Designing a minibinder for an HNH nuclease domain-containing protein

The target, an HNH nuclease domain-containing protein from Mycobacteriales: MTEIIIDGETVPLQMGRERRLFPAHLRKAIILRDETCIKCGAPPSHTQVHHIQHWTDDGNTDLDNGCLLCQRCHTQVHHHGWDILLGYDRHPWLIPPADIDPQRRALPAHNRRTMRLDDAA

The starting binder, 71 residues long: SRREELIKKAKELIEKFKKKYPEDSEKADKLIEELEKNGFTNEFMDNFIRSMGPELIKDKKFYMELFRLAQ

This is the structural model for those sequences.
Amino acid sequence: MTEIIIDGETVPLQMGRERRLFPAHLRKAIILRDETCIKCGAPPSHTQVHHIQHWTDDGNTDLDNGCLLCQRCHTQVHHHGWDILLGYDRHPWLIPPADIDPQRRALPAHNRRTMRLDDAA
Amino acid sequence: SRREELIKKAKELIEKFKKKYPEDSEKADKLIEELEKNGFTNEFMDNFIRSMGPELIKDKKFYMELFRLAQ
Repeated sequence: MTEIIIDGETVPLQMGRERRLFPAHLRKAIILRDETCIKCGAPPSHTQVHHIQHWTDDGNTDLDNGCLLCQRCHTQVHHHGWDILLGYDRHPWLIPPADIDPQRRALPAHNRRTMRLDDAA
Repeated sequence: SRREELIKKAKELIEKFKKKYPEDSEKADKLIEELEKNGFTNEFMDNFIRSMGPELIKDKKFYMELFRLAQ
């Protein structure tokens, strides 16, 4: 299965390698998950969807491989060697480069960080 | 119980990880200690990702197994 119906529209869950840019339906889904830039909290109108695993590193255009970053944070991530992974909670986490944190401890996405995770059993 | 079974399975996964990546043994042992003390909680998973992020990127099989237990 490569498509499903969400909100009355047929949408593909995976675009694979057929398209580099995230189409509008994937952008909408990623906005629902991320709400803002995952690094600084900038509103979606200031963001683009970026690959978690880069296109040039065989990254797919899929819901589980995109995240919201504003232009400034995207530049910082690429210039400073940040990594991003999708966590157990299906939210992105940012891994700083060693020159920022020698232990490279992962940081939850901005809106994930404001959730009450310590109350879950 | 279900709680004890999840703790046991998570501990087994982390022990396998320790054998595969001995350079990370100190971090893995600390996480096992937290798991045994406080249980298999979202706080434990947050601490695991926080401390082991780069290793999770490098070993997707281990990551997916642990991910599945957290669901």

The target site includes strand residues Asp83 to Gly87, Arg90, Trp93 and Ile95, and loop residues Ile52, Gln53, Tyr88 and Arg104 to Ala106. The binder faces it with helices 3 and 4. All structures and outcomes here are computed, not measured. Each trial mutates the current lead, initially the starting binder.

Trial 1. In binder helix 3, Asp46 hydrogen-bonds to target Tyr88, touches Trp93 and forms a salt bridge with Arg112, while Pro54 meets target Ile95 and Arg104. In helix 4, Phe67 covers target Gly87 and Tyr88. How would you characterise the effect of D46S, P54V and F67Y? Result: Very unfavourable in the prediction, with no reliable pose. Serine may be too short for aspartate's role, but the mutations cannot be separated.

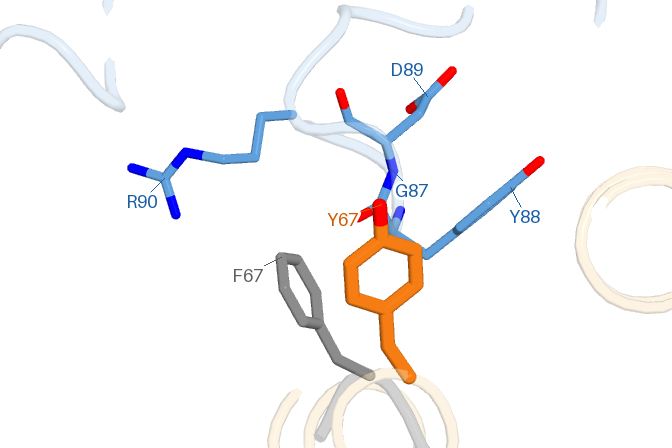
F67Y near target Gly87, Tyr88 and Arg90, overlaid on the earlier pose, with the old side chain gray, the new one orange and the target blue. Each close-up shows one of several predicted models, with close polar atoms joined by dashes; some don't hold up in repeat predictions, and the text doesn't count them.

Trial 2. Binder Tyr63, in helix 4, hydrogen-bonds to the backbone of target Leu86. What does Y63L do to the strength of the complex? Result: Nothing notable is predicted, so the lead stays. Leucine rests against target Leu85, perhaps offsetting the loss of that bond and another between binder Gln71 and target Tyr88.

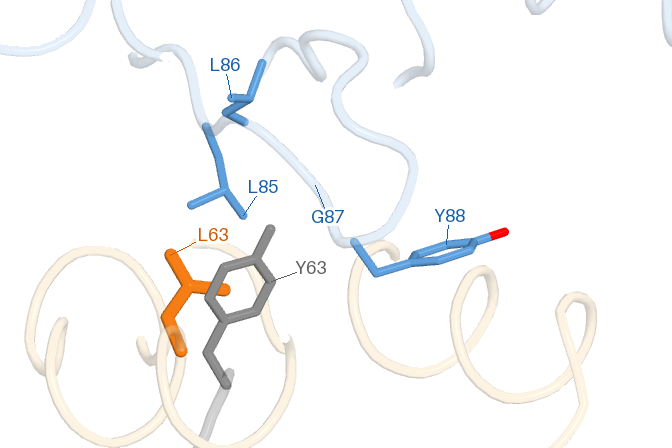
Y63L beside target Leu85 to Tyr88.

Trial 3. In binder helix 3, Arg50 contacts target Arg105 and pairs backbones with Ala106, Leu56 grazes target Leu85, and Ile57 sits against target Asp83, Leu85 and Ile95. Would an R50G, L56F and I57F variant lose grip? Result: Yes, its predicted grip loosens greatly, and no dependable pose emerges. Two new rings may crowd the strand, and glycine may destabilise the helix.

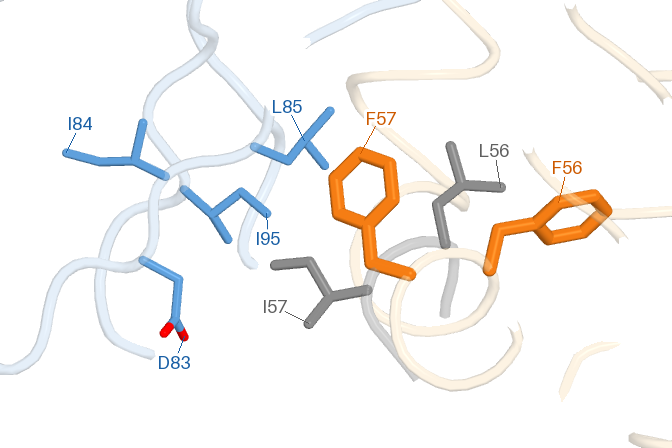
I57F and L56F near target Asp83, Leu85 and Ile95, overlaid on the earlier pose.

Trial 4. Binder Ser51, in helix 3, has no lasting target contact. Does S51E make a weaker binder? Result: No, a stronger one is predicted, and it becomes the current lead. Glutamate only brushes target Arg105, so attraction between opposite charges is a likelier reason than packing. The gain comes despite binder Asp46 nearing the similarly charged target Asp89.

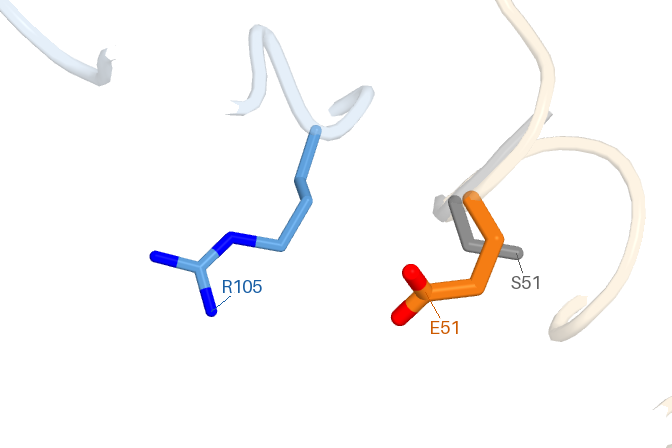
S51E beside target Arg105.

Trial 5. Binder Phe40, in a loop, and Leu66, in helix 4, make no regular target contact, while Tyr63 now touches target Leu85 and bonds to the Leu86 backbone. How do F40V, Y63H and L66Y affect binding? Result: Favourably, as predicted binding improves, and all three enter the lead. Val40 stays clear and His63 keeps tyrosine's contacts. Tyr66 reaches target Gly87 and Tyr88 and hydrogen-bonds to the Tyr88 backbone, although binder Asn42 and Asp46 lose their bonds to that residue. The longer, hydroxyl-tipped side chain plausibly helps, but it is not tested alone.

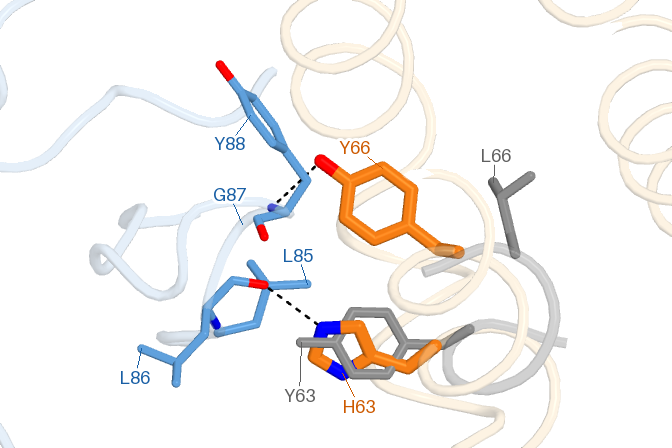
Y63H and L66Y along target Leu85 to Tyr88.

Trial 6. In binder helix 3, Met45 touches target Tyr88, Ile49 meets target Leu85 and Trp93, and Glu51 skims target Arg105. What do M45V, I49F and E51Q do to the complex? Result: They weaken it sharply in the prediction, leaving its pose uncertain. Shorter reach at 45, a bulky ring at 49 and lost charge at 51 could each contribute.

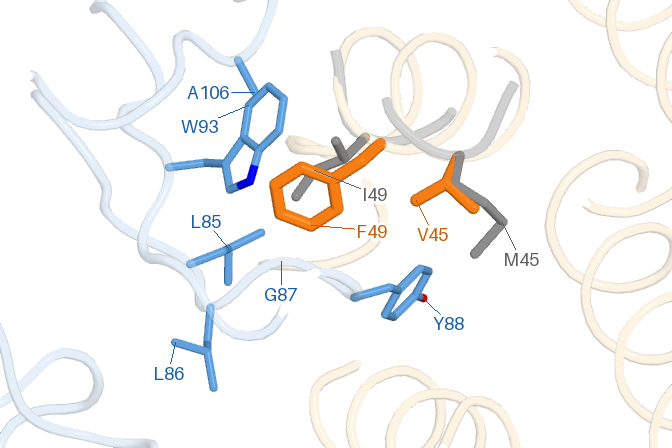
I49F and M45V near target Leu85, Tyr88 and Trp93.

Trial 7. Binder Gly53, in helix 3, lightly touches target Leu85 and Ile95. Binder Lys60, in helix 4, hydrogen-bonds to target Gln53, and Phe67 lies over target Leu86 to Tyr88 and Arg90. Would G53L, K60Y and F67M loosen the grip? Result: Yes, the predicted grip is far looser, with no trustworthy pose. One possibility is that leucine lacks room where glycine approaches the strand.

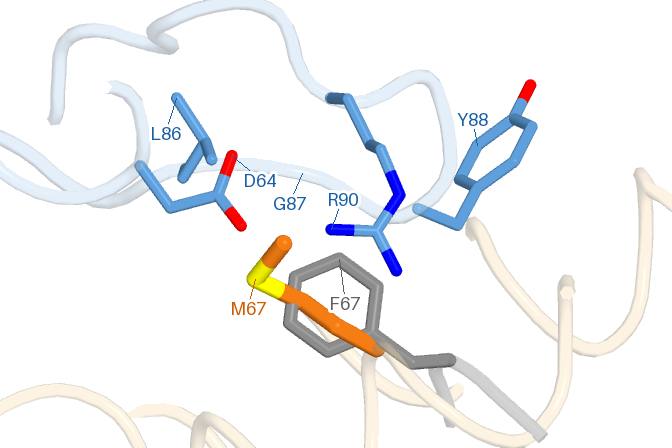
F67M near target Leu86, Gly87, Tyr88 and Arg90.

Trial 8. Binder Ile57 rests on target Asp83, Leu85 and Ile95. Does I57L make a weaker binder? Result: No, predicted binding is about unchanged, and the lead stays. Leucine keeps Asp83 and Ile95 but leaves Leu85, suggesting that isoleucine's exact shape is not essential.

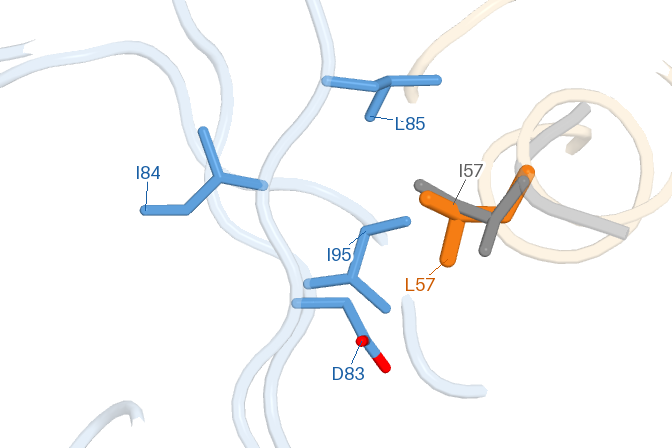
I57L beside target Asp83, Leu85 and Ile95.

Trial 9. Binder Glu51 lies near target Arg105, Ile57 covers target Asp83, Leu85 and Ile95, and Tyr66 engages target Gly87 and Tyr88. How would you characterise E51A, I57S and Y66L? Result: Unfavourable, as predicted binding suffers. Ala51 and Leu66 fall out of contact, and Ser57 only skims the strands. All three are smaller, and the lost reach probably outweighs a restored bond from binder Asp46 to target Tyr88.

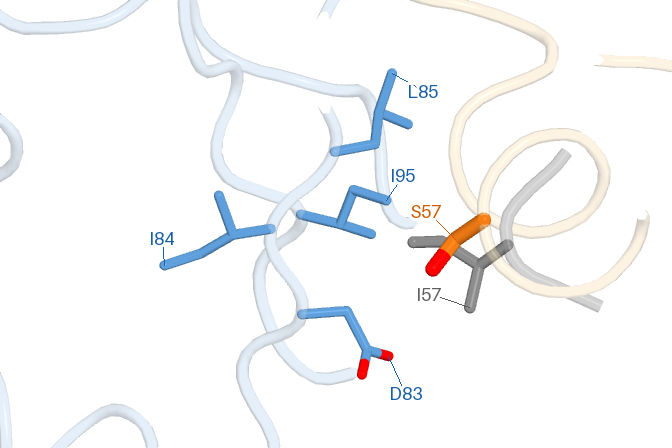
I57S beside target Asp83 to Leu85 and Ile95.

Trial 10. Binder Ile49 touches target Leu85 and Trp93, Pro54 touches target Ile95, and Lys60 bonds to target Gln53. What do I49M, P54G and K60M do to the complex? Result: Little changes in the prediction, and none is kept. Met49 additionally reaches target Ala106, and Gly54 forms a backbone hydrogen bond with target Arg104. Met60 gives up its bond and grazes target Trp55, while binder Ile57 leaves target Ile95. Gains and losses may cancel.

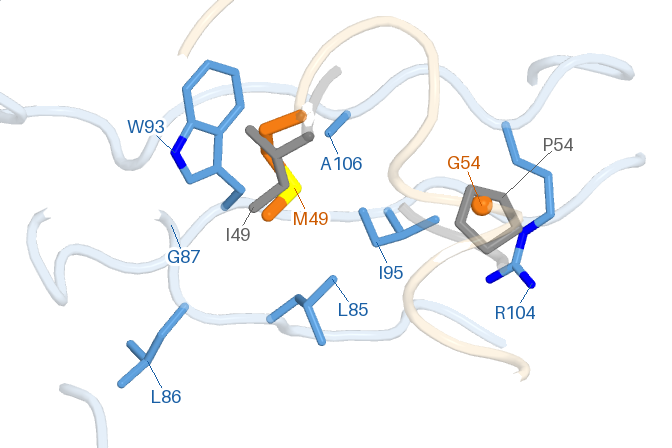
I49M and P54G near target Leu85, Trp93, Arg104 and Ala106.

Trial 11. In binder helix 3, Asn42 touches target Tyr88, Arg50 lies on target Trp93 and pairs backbones with Ala106, and Glu51 brushes target Arg105. Would an N42R, R50N and E51W variant lose grip? Result: Yes, its predicted grip loosens. Arg42 still touches Tyr88, Asn50 leaves Trp93 but adds a bond to the Ala106 backbone, and Trp51 finds no stable partner. Removing the negative charge near Arg105 may be part of the cost.

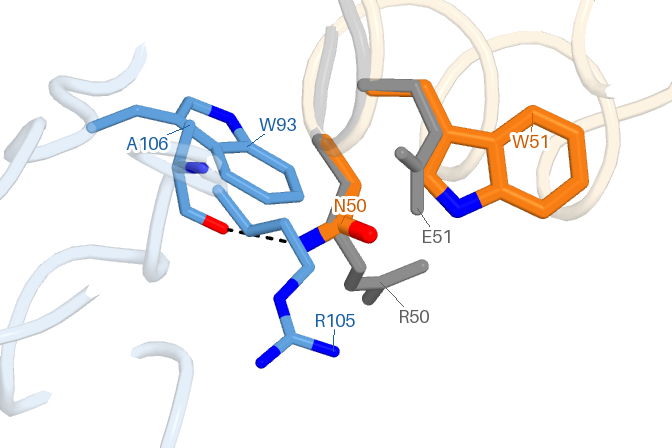
R50N and E51W near target Trp93, Arg105 and Ala106.

Trial 12. Binder Ile57 contacts target Asp83, Leu85 and Ile95. Does I57M weaken the binder? Result: No, predicted binding holds level, and the lead stays. Flexible methionine keeps all three contacts, apparently filling the same space. New contacts from binder Asn42 to target Met115, Arg116 and Leu117 bring no evident benefit.

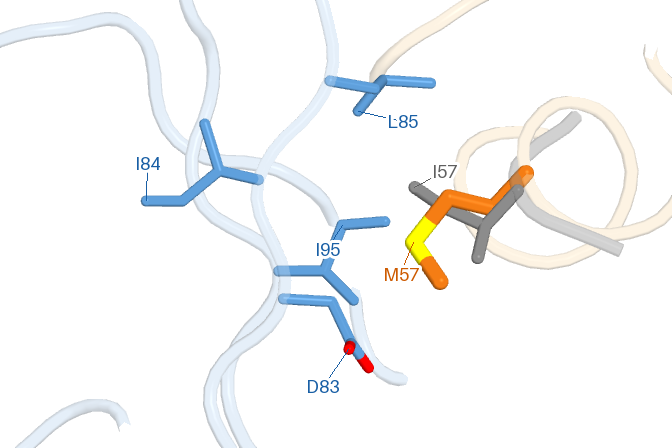
I57M beside target Asp83, Leu85 and Ile95.

Trial 13. Binder Asn42 and Met45 both touch target Tyr88, while His63 meets target Leu85 and bonds to the Leu86 backbone. How do N42W, M45Y and H63M affect binding? Result: Very unfavourably, according to the prediction. Both new rings touch Tyr88, but Met63 disengages, and binder Tyr66 loses target Gly87 and its bond to the Tyr88 backbone. The rings may displace helix 4, which gains nothing to replace those bonds.

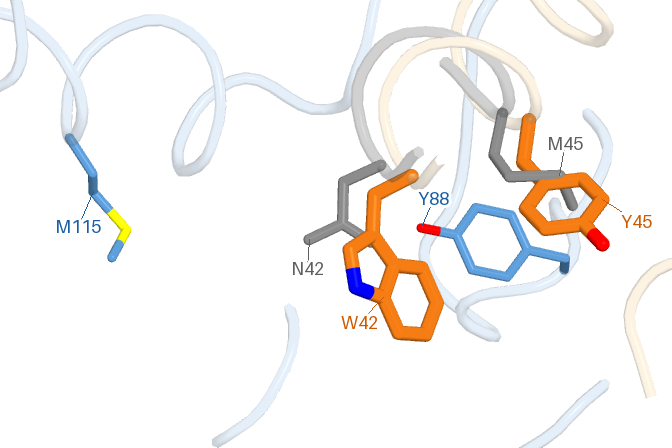
N42W and M45Y near target Tyr88 and Met115.

Trial 14. Binder Pro54 touches target Ile95, His63 holds target Leu85 and Leu86, and Phe67 spans target Leu86 to Tyr88 and Arg90. What do P54K, H63R and F67Y do to the complex? Result: Nothing notable is predicted, and none is carried forward. Lys54 meets target Ile95 and Arg104, Arg63 disengages, and binder Tyr66 again loses its backbone bond. This time Tyr67 takes over the bond to the Leu86 backbone, which may compensate.

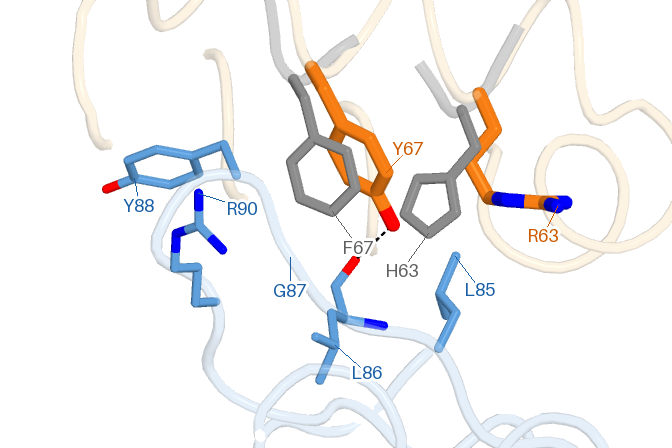
F67Y and H63R along target Leu85 to Tyr88 and Arg90.

Trial 15. Binder Asp46 touches target Trp93 and pairs with Arg112, Ile49 meets target Leu85 and Trp93, and Glu51 skims target Arg105. Would D46Q, I49L and E51Q loosen the grip? Result: Yes, a looser grip is predicted. Gln46 adds contact with target Tyr88, Leu49 adds target Gly87 and Tyr88, and Gln51 still skims Arg105. However, the salt bridge goes and binder Arg50 nears the positive target Arg105, so losing two negative charges may outweigh the extra packing.

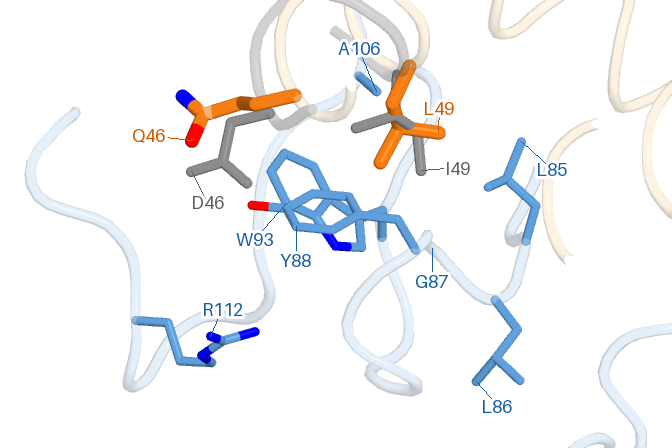
I49L and D46Q near target Tyr88, Trp93 and Arg112.

Trial 16. Binder Ile49 contacts target Leu85 and Trp93, Ile57 contacts target Asp83, Leu85 and Ile95, and Phe67 covers target Leu86 to Tyr88 and Arg90. Do I49S, I57K and F67M make a weaker binder? Result: No, a stronger one is predicted, and it becomes the current lead. Ser49 keeps only Trp93, and Met67 keeps phenylalanine's partners. Lys57 lies against target Asp83, Ile84 and Ile95 and hydrogen-bonds to the Ile84 backbone. Binder Asp46 regains its bond to target Tyr88 while losing the salt bridge. Lysine's long stem and charged tip may suit this partly greasy, partly acidic patch, though no mutation earns sole credit.

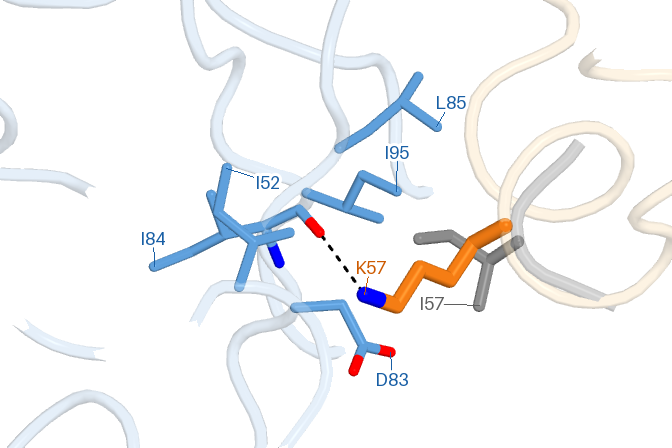
I57K beside target Asp83, Ile84 and Ile95.

Trial 17. Binder Leu56, in helix 3, now rests on target Leu85. How would you characterise the effect of L56F? Result: Very unfavourable in the prediction, which settles on no clear pose. The ring probably does not fit here, and this mutation may also explain trial 3.

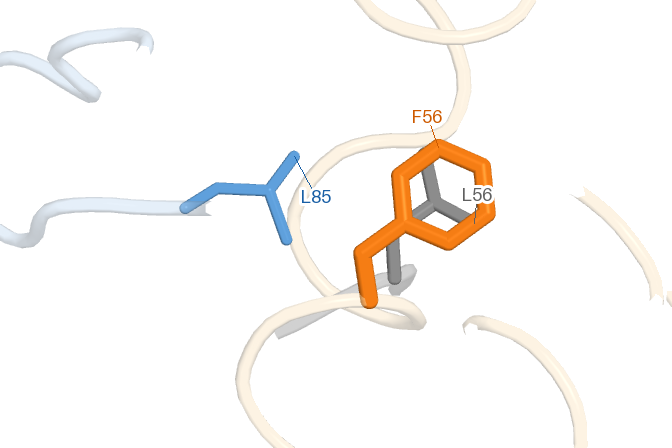
L56F near target Leu85, overlaid on the earlier pose.

Trial 18. Binder Lys57 bonds to the target Ile84 backbone, Tyr66 bonds to the target Tyr88 backbone, and Met67 covers target Leu86 to Tyr88 and Arg90. What do K57Q, Y66R and M67Y do to the complex? Result: They weaken it greatly in the prediction, and the pose becomes unreliable. Two backbone bonds are put at risk together, but no contacts are available to confirm a cause.

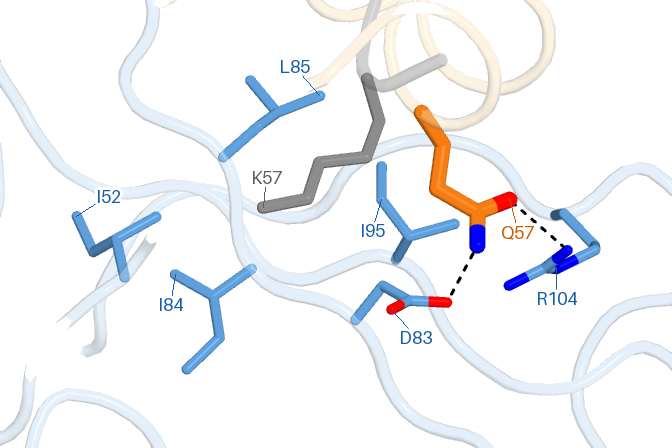
K57Q near target Asp83, Ile84 and Ile95.

Trial 19. Binder Met45 touches target Tyr88, Asp46 bonds to target Tyr88 and touches Trp93, and Lys60 grazes target Gln53. Would an M45D, D46I and K60R variant lose grip? Result: Yes, far weaker binding is predicted, without a credible pose. Putting a charge at a packing position and a hydrocarbon at a hydrogen-bonding one plausibly mismatches Tyr88 twice.

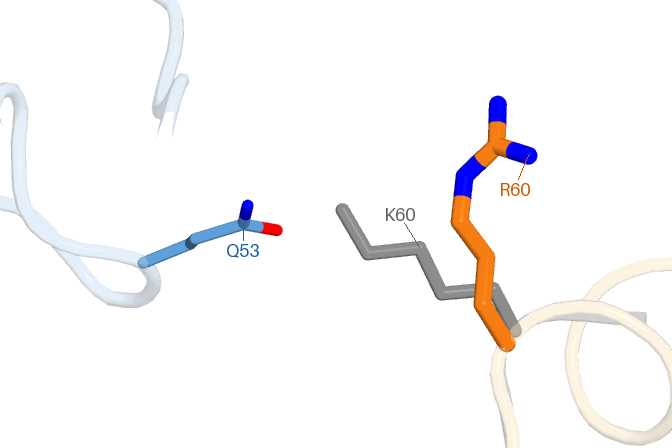
K60R near target Gln53, overlaid on the earlier pose.

The best design comes from trial 16 and carries F40V, I49S, S51E, I57K, Y63H, L66Y and F67M. It is predicted to bind far better than the start, with a confidently modelled interface.

Its sequence: SRREELIKKAKELIEKFKKKYPEDSEKADKLIEELEKNGVTNEFMDNFSREMGPELKKDKKFHMEYMRLAQ

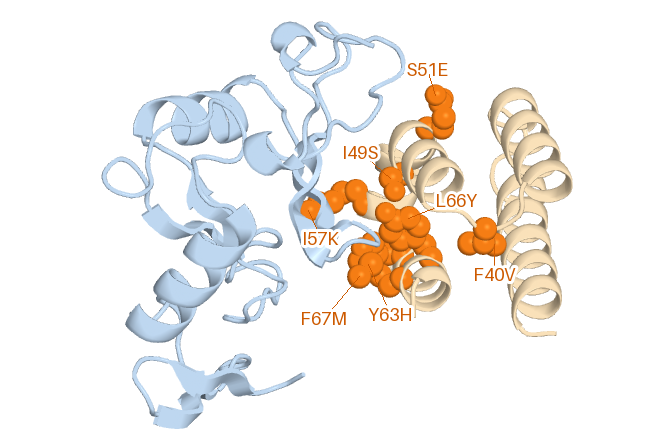
The final complex, with the target pale blue, the binder pale orange and side chains that differ from the start as orange spheres.

What does this target want from a binder? The predictions favour side chains that lie along the target's Asp83 to Tyr88 stretch and hydrogen-bond to its backbone: binder Lys57 to Ile84, His63 to Leu86 and Tyr66 to Tyr88. Around target Tyr88, they favour nonpolar packing from binder Met45, Met67 and Ala70, with a hydrogen bond from Asp46. Binder position 49 can be as small as serine against target Trp93. Binder Arg50 pairs backbones with target Ala106, Pro54 meets target Ile95 and Arg104, and an acidic residue at 51 suits target Arg105, the only gain traced to a single mutation.

The clearest thing to avoid is phenylalanine at binder position 56, where leucine fits against target Leu85. The predictions also disfavour variants that replace Met45, Asp46, Glu51 or Tyr66, or add bulk at Gly53, although that evidence comes from combined mutations. Exchanging one medium-sized hydrophobic residue for another at binder position 57 makes little predicted difference.